Shaping a minibinder against a Parcubacteria DUF4258 protein

A tyrosine set between an arginine and a proline on one strand marked this site on a DUF4258 domain-containing protein from the Parcubacteria group. Around it lay strand lysines and a neighbouring phenylalanine and tyrosine on a helix. All structures and changes in binding described here were computed, and none was measured.

Target sequence: MQKKNPLFPQKPALKWTMHVKGKMRFYGLSESRVKRVIAHPERAEAGIAPKTTAVMQPITKKGKITQEIWVMYQDKKTQRTIITAWRYPGKSPVRETIPIPGNIRDELQREGYLT

Starting binder, 66 residues: QDISDMTQEERIEYFELVSALPGGTPEARKILENATPESKKKLIAIAEEYFNDEDAALVEKLIAAQ

Structure prediction before any mutation:
């Protein structure tokens, strides 16, 4: 049964990579939490792979940002592929590159996501 | 003691280890079983710096149970 309504923005079908499922288990991130970061980002940057976007929401402790939750995804017309997610300790500097951990970058390269 | 002597890469590495401990995965259990006293201190310091009080307390309890 189709749930599309042309009067509302069409939401892309979500595809959760095996990589992001592994990271979600590792970092304790639910699908709901990841979707919230995508829907209400405080920052949105270019991702590290072609046509990817990285988005972030901060976590605060005692009024101070102590972590950031990052999600990287790729949109096509009808599909959003959620590629990876991680937690970052502290407040990352605003730059052209996102604060992706080196191990995640290496894993994505080996799995063919960066080309 | 504290995390000021750690490089950013070291902080990220230990932060990732702390992130994995509450889930109790095989990888997390191996980390705790193999942790030196110095590594345990770094895990605790990272938890206290970056995680909320509840998650930090859980990490400390898990480490103490080893």

At the start, the binder's first helix ran along the target's Tyr88, Pro89, Phe26 and Tyr27, while residues around the end of its third helix met the target's Lys61, Thr66 and Gln67. Every swap was made in the binder, on the current lead, which was initially this design.

1. Phe51Leu ranked about level with the start. The loop phenylalanine had made a backbone hydrogen bond to the target's Lys61, whereas leucine only grazed the target's Gln67. The binder's Tyr50 also lost its backbone bond to the target's Thr66. Neither loss seemed to matter much, and the swap was not kept.

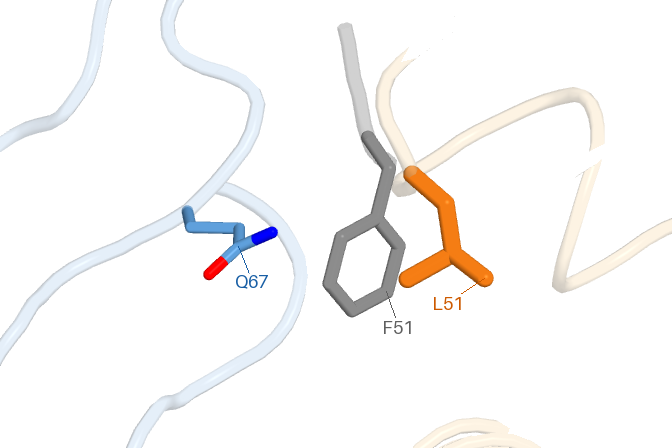
Phe51Leu beside Gln67, with the old side chain in gray, the new one in orange and target residues in blue. Dashes in these pictures mark polar contacts in a single prediction; a bond that most other predictions lack is treated as absent in the text.

2. Gln8Pro, Glu16Asp, Leu17Ala and Asn34Gly together came out far behind in the prediction, with no reliable pose. Gln8 had hydrogen-bonded to the target's Tyr88, and Glu16 had bonded to and rested against the target's Tyr27. The other two had no steady contact. Proline cannot donate a hydrogen bond and aspartate has less reach than glutamate, but the blame could not be divided.

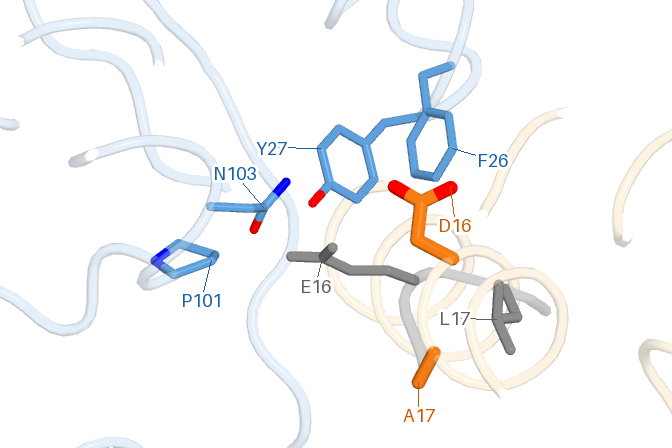
Glu16Asp and Leu17Ala, laid onto the earlier pose, near the target's Phe26 and Tyr27.

3. Glu16Arg, Ala20Tyr and Ala47Arg ranked far worse, and the complex could not be placed with confidence. This candidate reversed the charge facing the target's Tyr27 and put a large ring where Ala20 had sat against the target's Phe26. Ala47 had made no lasting contact. Crowding, or added positive charge near a basic surface, may have been responsible.

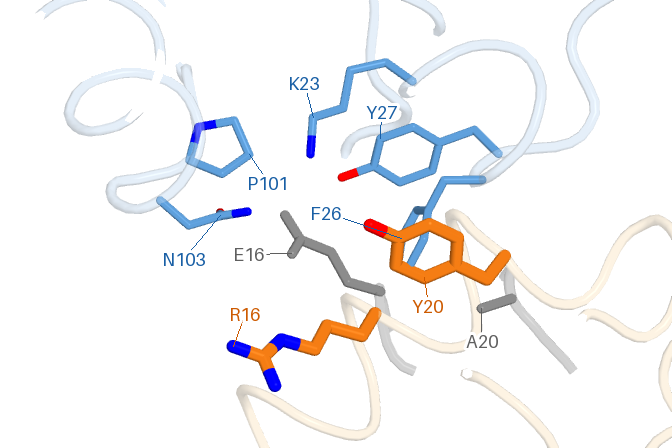
Glu16Arg and Ala20Tyr, overlaid on the earlier pose, with the target's Lys23, Phe26 and Tyr27.

4. Glu48Arg came out far ahead in the prediction and became the current lead. In the third helix, Glu48 had made a backbone hydrogen bond to the target's Lys61, yet arginine held no steady contact. The binder's Ser19 gained packing on the target's Phe26, and its Tyr50 lost the backbone bond to the target's Thr66. These small changes did not explain so large a gain.

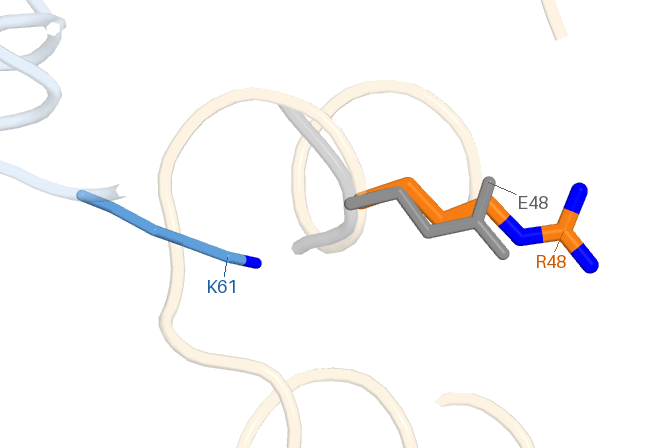
Glu48Arg and the target's Lys61.

5. With Gln8His, Glu16Met and Lys30Gln, the candidate ranked far worse and had no dependable pose. Lys30, in the second helix, had no steady contact, but the other swaps replaced the hydrogen-bond partners of the target's Tyr88 and Tyr27. Methionine could hardly stand in for glutamate's polar tip, though its share of the loss was unknown.

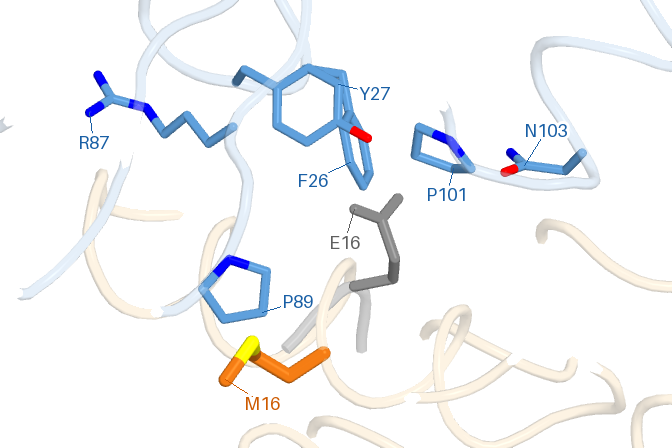
Glu16Met among the target's Phe26, Tyr27, Arg87 and Asn103.

6. Phe51Leu, now made alongside Arg48, fell far behind in the prediction. Phenylalanine had maintained the backbone bond to the target's Lys61, and with leucine no trustworthy pose emerged. The same swap had been neutral in candidate 1, so its effect apparently depended on the surrounding sequence, in a way the contacts did not reveal.

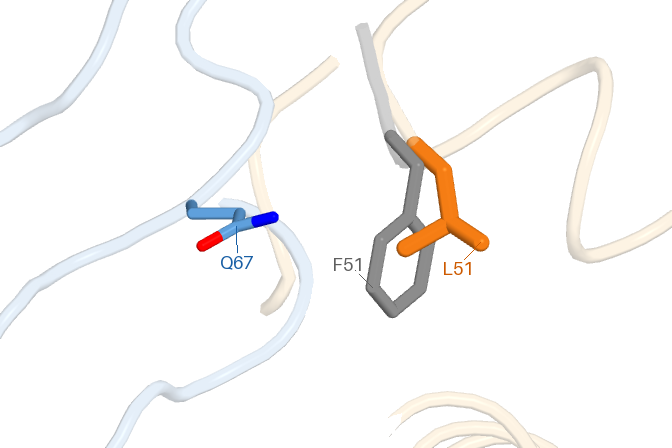
Phe51Leu, laid onto the earlier pose, beside the target's Gln67.

7. Gln8Glu, Pro22Val and Phe51Val ranked better, and all three were carried forward. Glu8 kept the hydrogen bond to the target's Tyr88, packed against its ring and added a salt bridge to the target's Arg95, a natural partner for an acid. Position 22 still had no steady contact, and Val51 preserved the backbone bond to the target's Lys61. The binder's Arg11 now engaged the target's Tyr88 and Pro89, while its Phe15 came off Tyr88. The salt bridge was a plausible contributor, but no swap was tested alone.

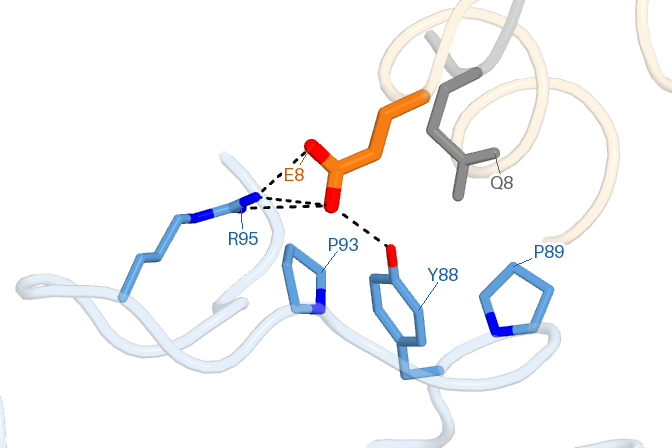
Gln8Glu with the target's Tyr88, Pro89, Pro93 and Arg95.

8. Arg11Glu ranked far worse, leaving no convincing pose. From the first helix, arginine had hydrogen-bonded to the target's Tyr88 and the backbone of Pro89, and had lain against that proline. Glutamate cannot donate to a backbone carbonyl, and it may also have repelled the binder's Glu8, one turn away.

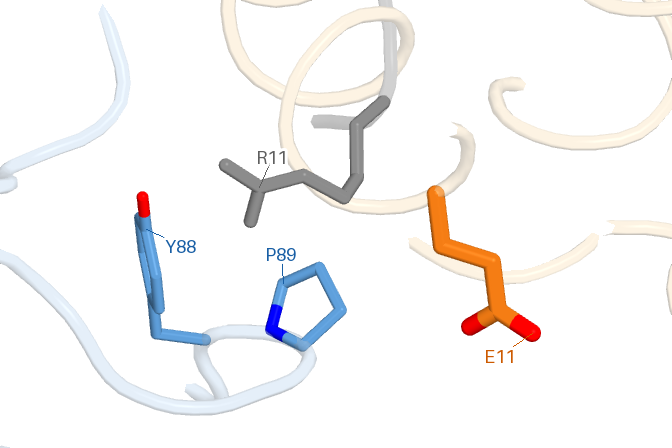
Arg11Glu next to the target's Tyr88 and Pro89.

9. Lys41Ala left the ranking essentially unchanged and was not adopted. Neither residue at this third-helix position held a contact with the target, which probably explained the indifference.

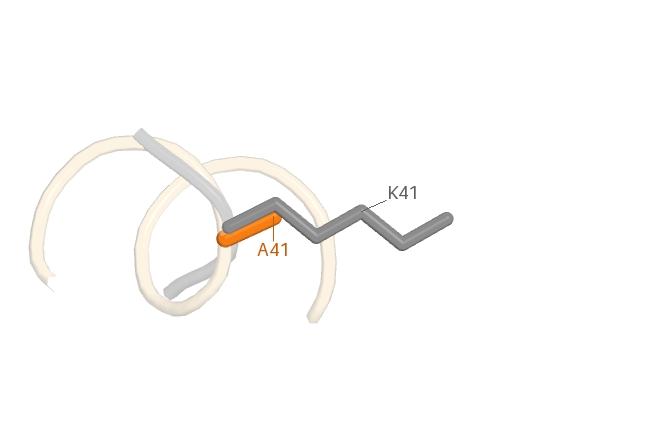
Lys41Ala, with no target residue close enough to be drawn.

10. Val51Leu came out about even in the prediction, so valine stayed. Both residues made the backbone bond to the target's Lys61, an interaction that needs no particular side chain. The binder's Arg11 stopped packing on the target's Pro89, at no evident cost.

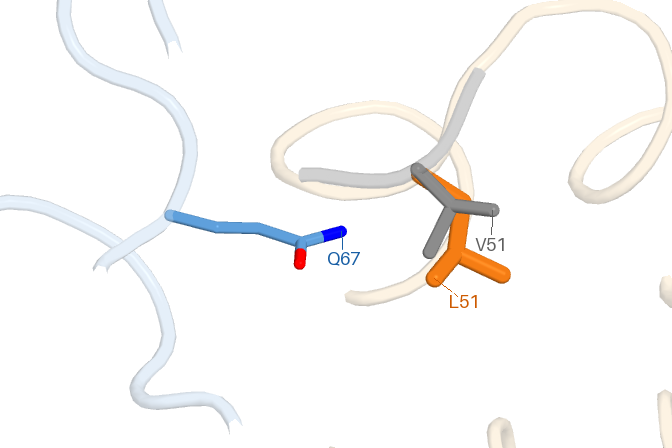
Val51Leu near the target's Gln67.

11. Arg48Lys, Tyr50Arg and Asp53Thr finished far behind in the prediction, without a credible pose. Arg48 had only brushed the target's Lys61, but Asp53, in the fourth helix, had formed a salt bridge with it. Tyr50 had packed on the target's Thr66, Pro89 and Gly90 and bonded through its backbone to Gln67. Losing the ring, the acid or both could have undone this end of the interface.

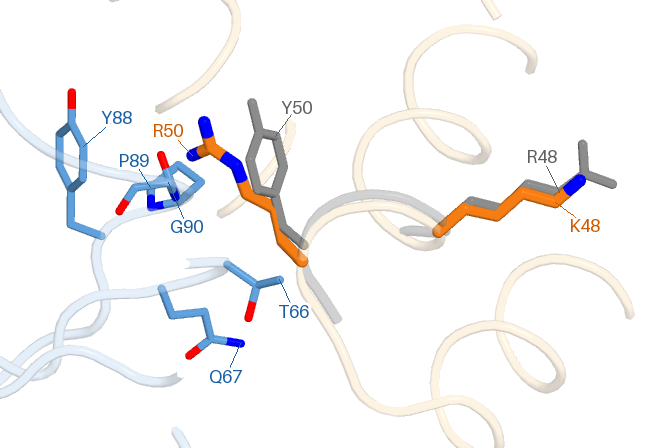
Tyr50Arg and Arg48Lys, overlaid on the earlier pose, with the target's Thr66, Gln67, Pro89 and Gly90.

12. Glu16Pro ranked far worse. Proline touched the target's Phe26 but gave up glutamate's hydrogen bond and packing with Tyr27. The binder's Arg11 and Ile12 also lost their hold on the target's Pro89. Lacking a backbone amide hydrogen, proline probably distorted the first helix as well as removing a polar contact.

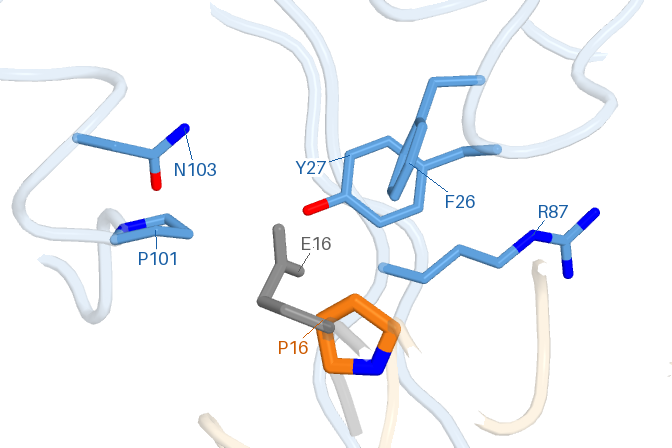
Glu16Pro near the target's Phe26, Tyr27 and Asn103.

13. Glu16Gln, Ser19Met, Gly23Asn and Val51Leu came out ahead in the prediction and together formed the new lead. Gln16, whose amide can both donate and accept, hydrogen-bonded to the target's Tyr27 and Asn103 and packed on Phe26. Met19 offered a larger nonpolar side chain to the same two rings that serine had touched. Where glycine had no steady contact, Asn23 lay against the target's Phe26 and bonded to its backbone, and the binder's Thr25 joined in on that ring. Leu51 retained the bond to the target's Lys61, while the binder's Arg11 let go of the target's Pro89. Fuller enclosure of Phe26 was a likely reason for the gain, though no single swap could be credited.

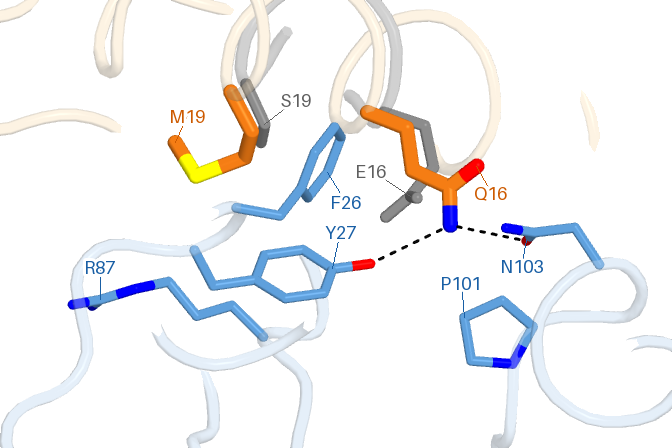
Glu16Gln and Ser19Met with the target's Phe26, Tyr27 and Asn103.

14. Glu8Leu, Gln16Arg, Ala20Leu and Glu49Asn ranked far worse, and the pose became uncertain. The swaps removed the acids paired with the target's Arg95 and Lys64, replaced the amide that linked the target's Tyr27 and Asn103, and added bulk against its Phe26. Any of these could have hurt.

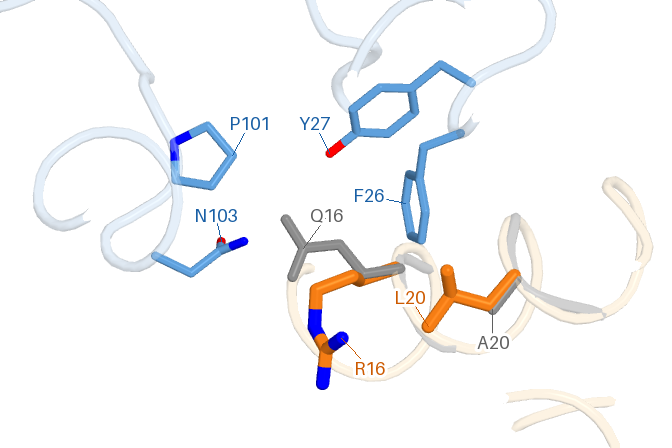
Gln16Arg and Ala20Leu, laid onto the earlier pose, near the target's Phe26, Tyr27 and Asn103.

15. Phe15Tyr came out far behind in the prediction. Tyrosine kept phenylalanine's packing on the target's Gln67, Arg87 and Pro89, and added a hydrogen bond to Gln67 and contact with Tyr88. Farther along the helix, however, the binder's Met19 left the target's Phe26 and Tyr27 for Arg87, and its Gln16 shifted its packing from Phe26 to Tyr27. A new salt bridge from the binder's Glu27 to the target's Arg25 did not compensate. Accommodating the hydroxyl seemed to loosen the grip on Phe26.

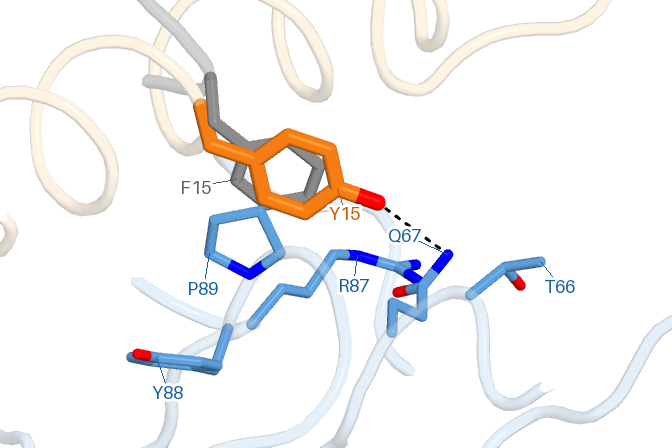
Phe15Tyr among the target's Gln67, Arg87, Tyr88 and Pro89.

16. Thr25Ser ranked worse. In the loop after the first helix, threonine had rested on the target's Phe26, whereas serine made no steady contact, and the binder's Gln16 lost that ring too. Threonine's methyl group had probably helped close the nonpolar surface around it.

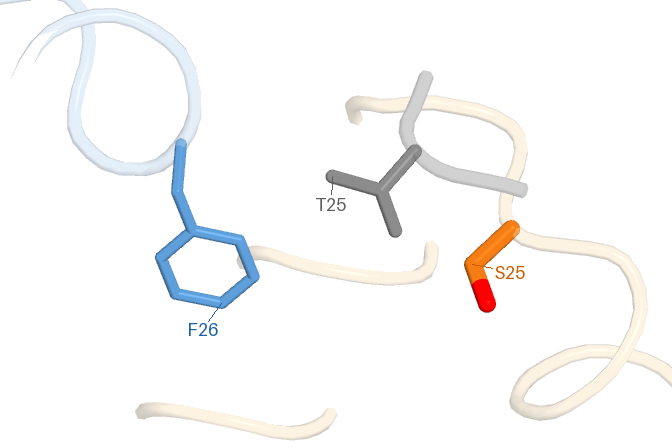
Thr25Ser beside the target's Phe26.

17. Glu8Arg, Ile12Leu, Phe15Met and Leu51Ala ranked far worse, and the binder shifted on the target. Arg8 abandoned the target's Tyr88 and Arg95 for Glu96 and Thr97, as might follow from reversing the charge. Leu12 traded the target's Pro89 for Pro99, Met15 lost the target's Gln67 and Arg87, and Ala51 merely brushed Pro89 instead of bonding to Lys61. The binder's Leu17 reached the target's Phe26, but its Met19 came off that ring, its Asn23 lost the backbone bond there, and its Glu49 parted from the target's Lys64. The new contacts evidently did not replace the old.

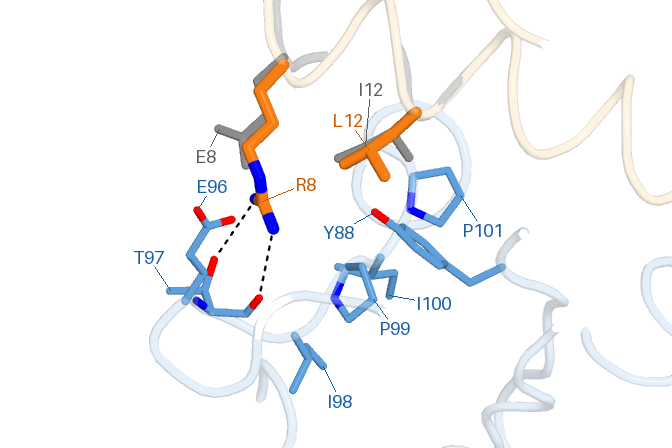
Glu8Arg and Ile12Leu, with the old binder laid onto the new pose, near the target's Tyr88, Glu96, Thr97 and Pro99.

The best design was candidate 13, which ranked far better than the start and had a confidently predicted interface. It carried Gln8Glu, Glu16Gln, Ser19Met, Pro22Val, Gly23Asn, Glu48Arg and Phe51Leu.

Final binder: QDISDMTEEERIEYFQLVMALVNGTPEARKILENATPESKKKLIAIAREYLNDEDAALVEKLIAAQ

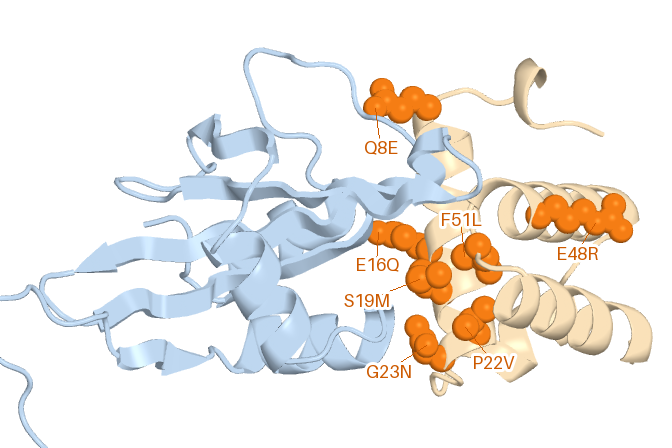
The final complex, with the target in pale blue, the binder in pale orange and side chains that differ from the start as orange spheres.

The predictions favored a first helix spanning both aromatic patches of the target. At one end, that meant an acid at binder position 8 for the target's Tyr88 and Arg95, with nonpolar Ile12 and Phe15 over Pro89. At the other, it meant an amide at position 16 for the target's Tyr27 and Asn103, with Met19, a small Ala20, Asn23 and Thr25 surrounding the target's Phe26. The binder's Glu49 and aromatic Tyr50 supplied a second foothold at the target's Lys64, Thr66 and Gln67. Arginine was favored at binder position 48 for unclear reasons, and position 51 worked through its backbone, accepting valine or leucine in the later leads.

The clearest things to avoid in the binder were glutamate at 11, tyrosine at 15, proline at 16 and serine at 25. Bulk at 20 and arginine at 8, 16 or 50 were also suspect, though they appeared only alongside other swaps. A new hydrogen bond or salt bridge did not improve predicted binding when it came at the expense of packing around the target's Phe26.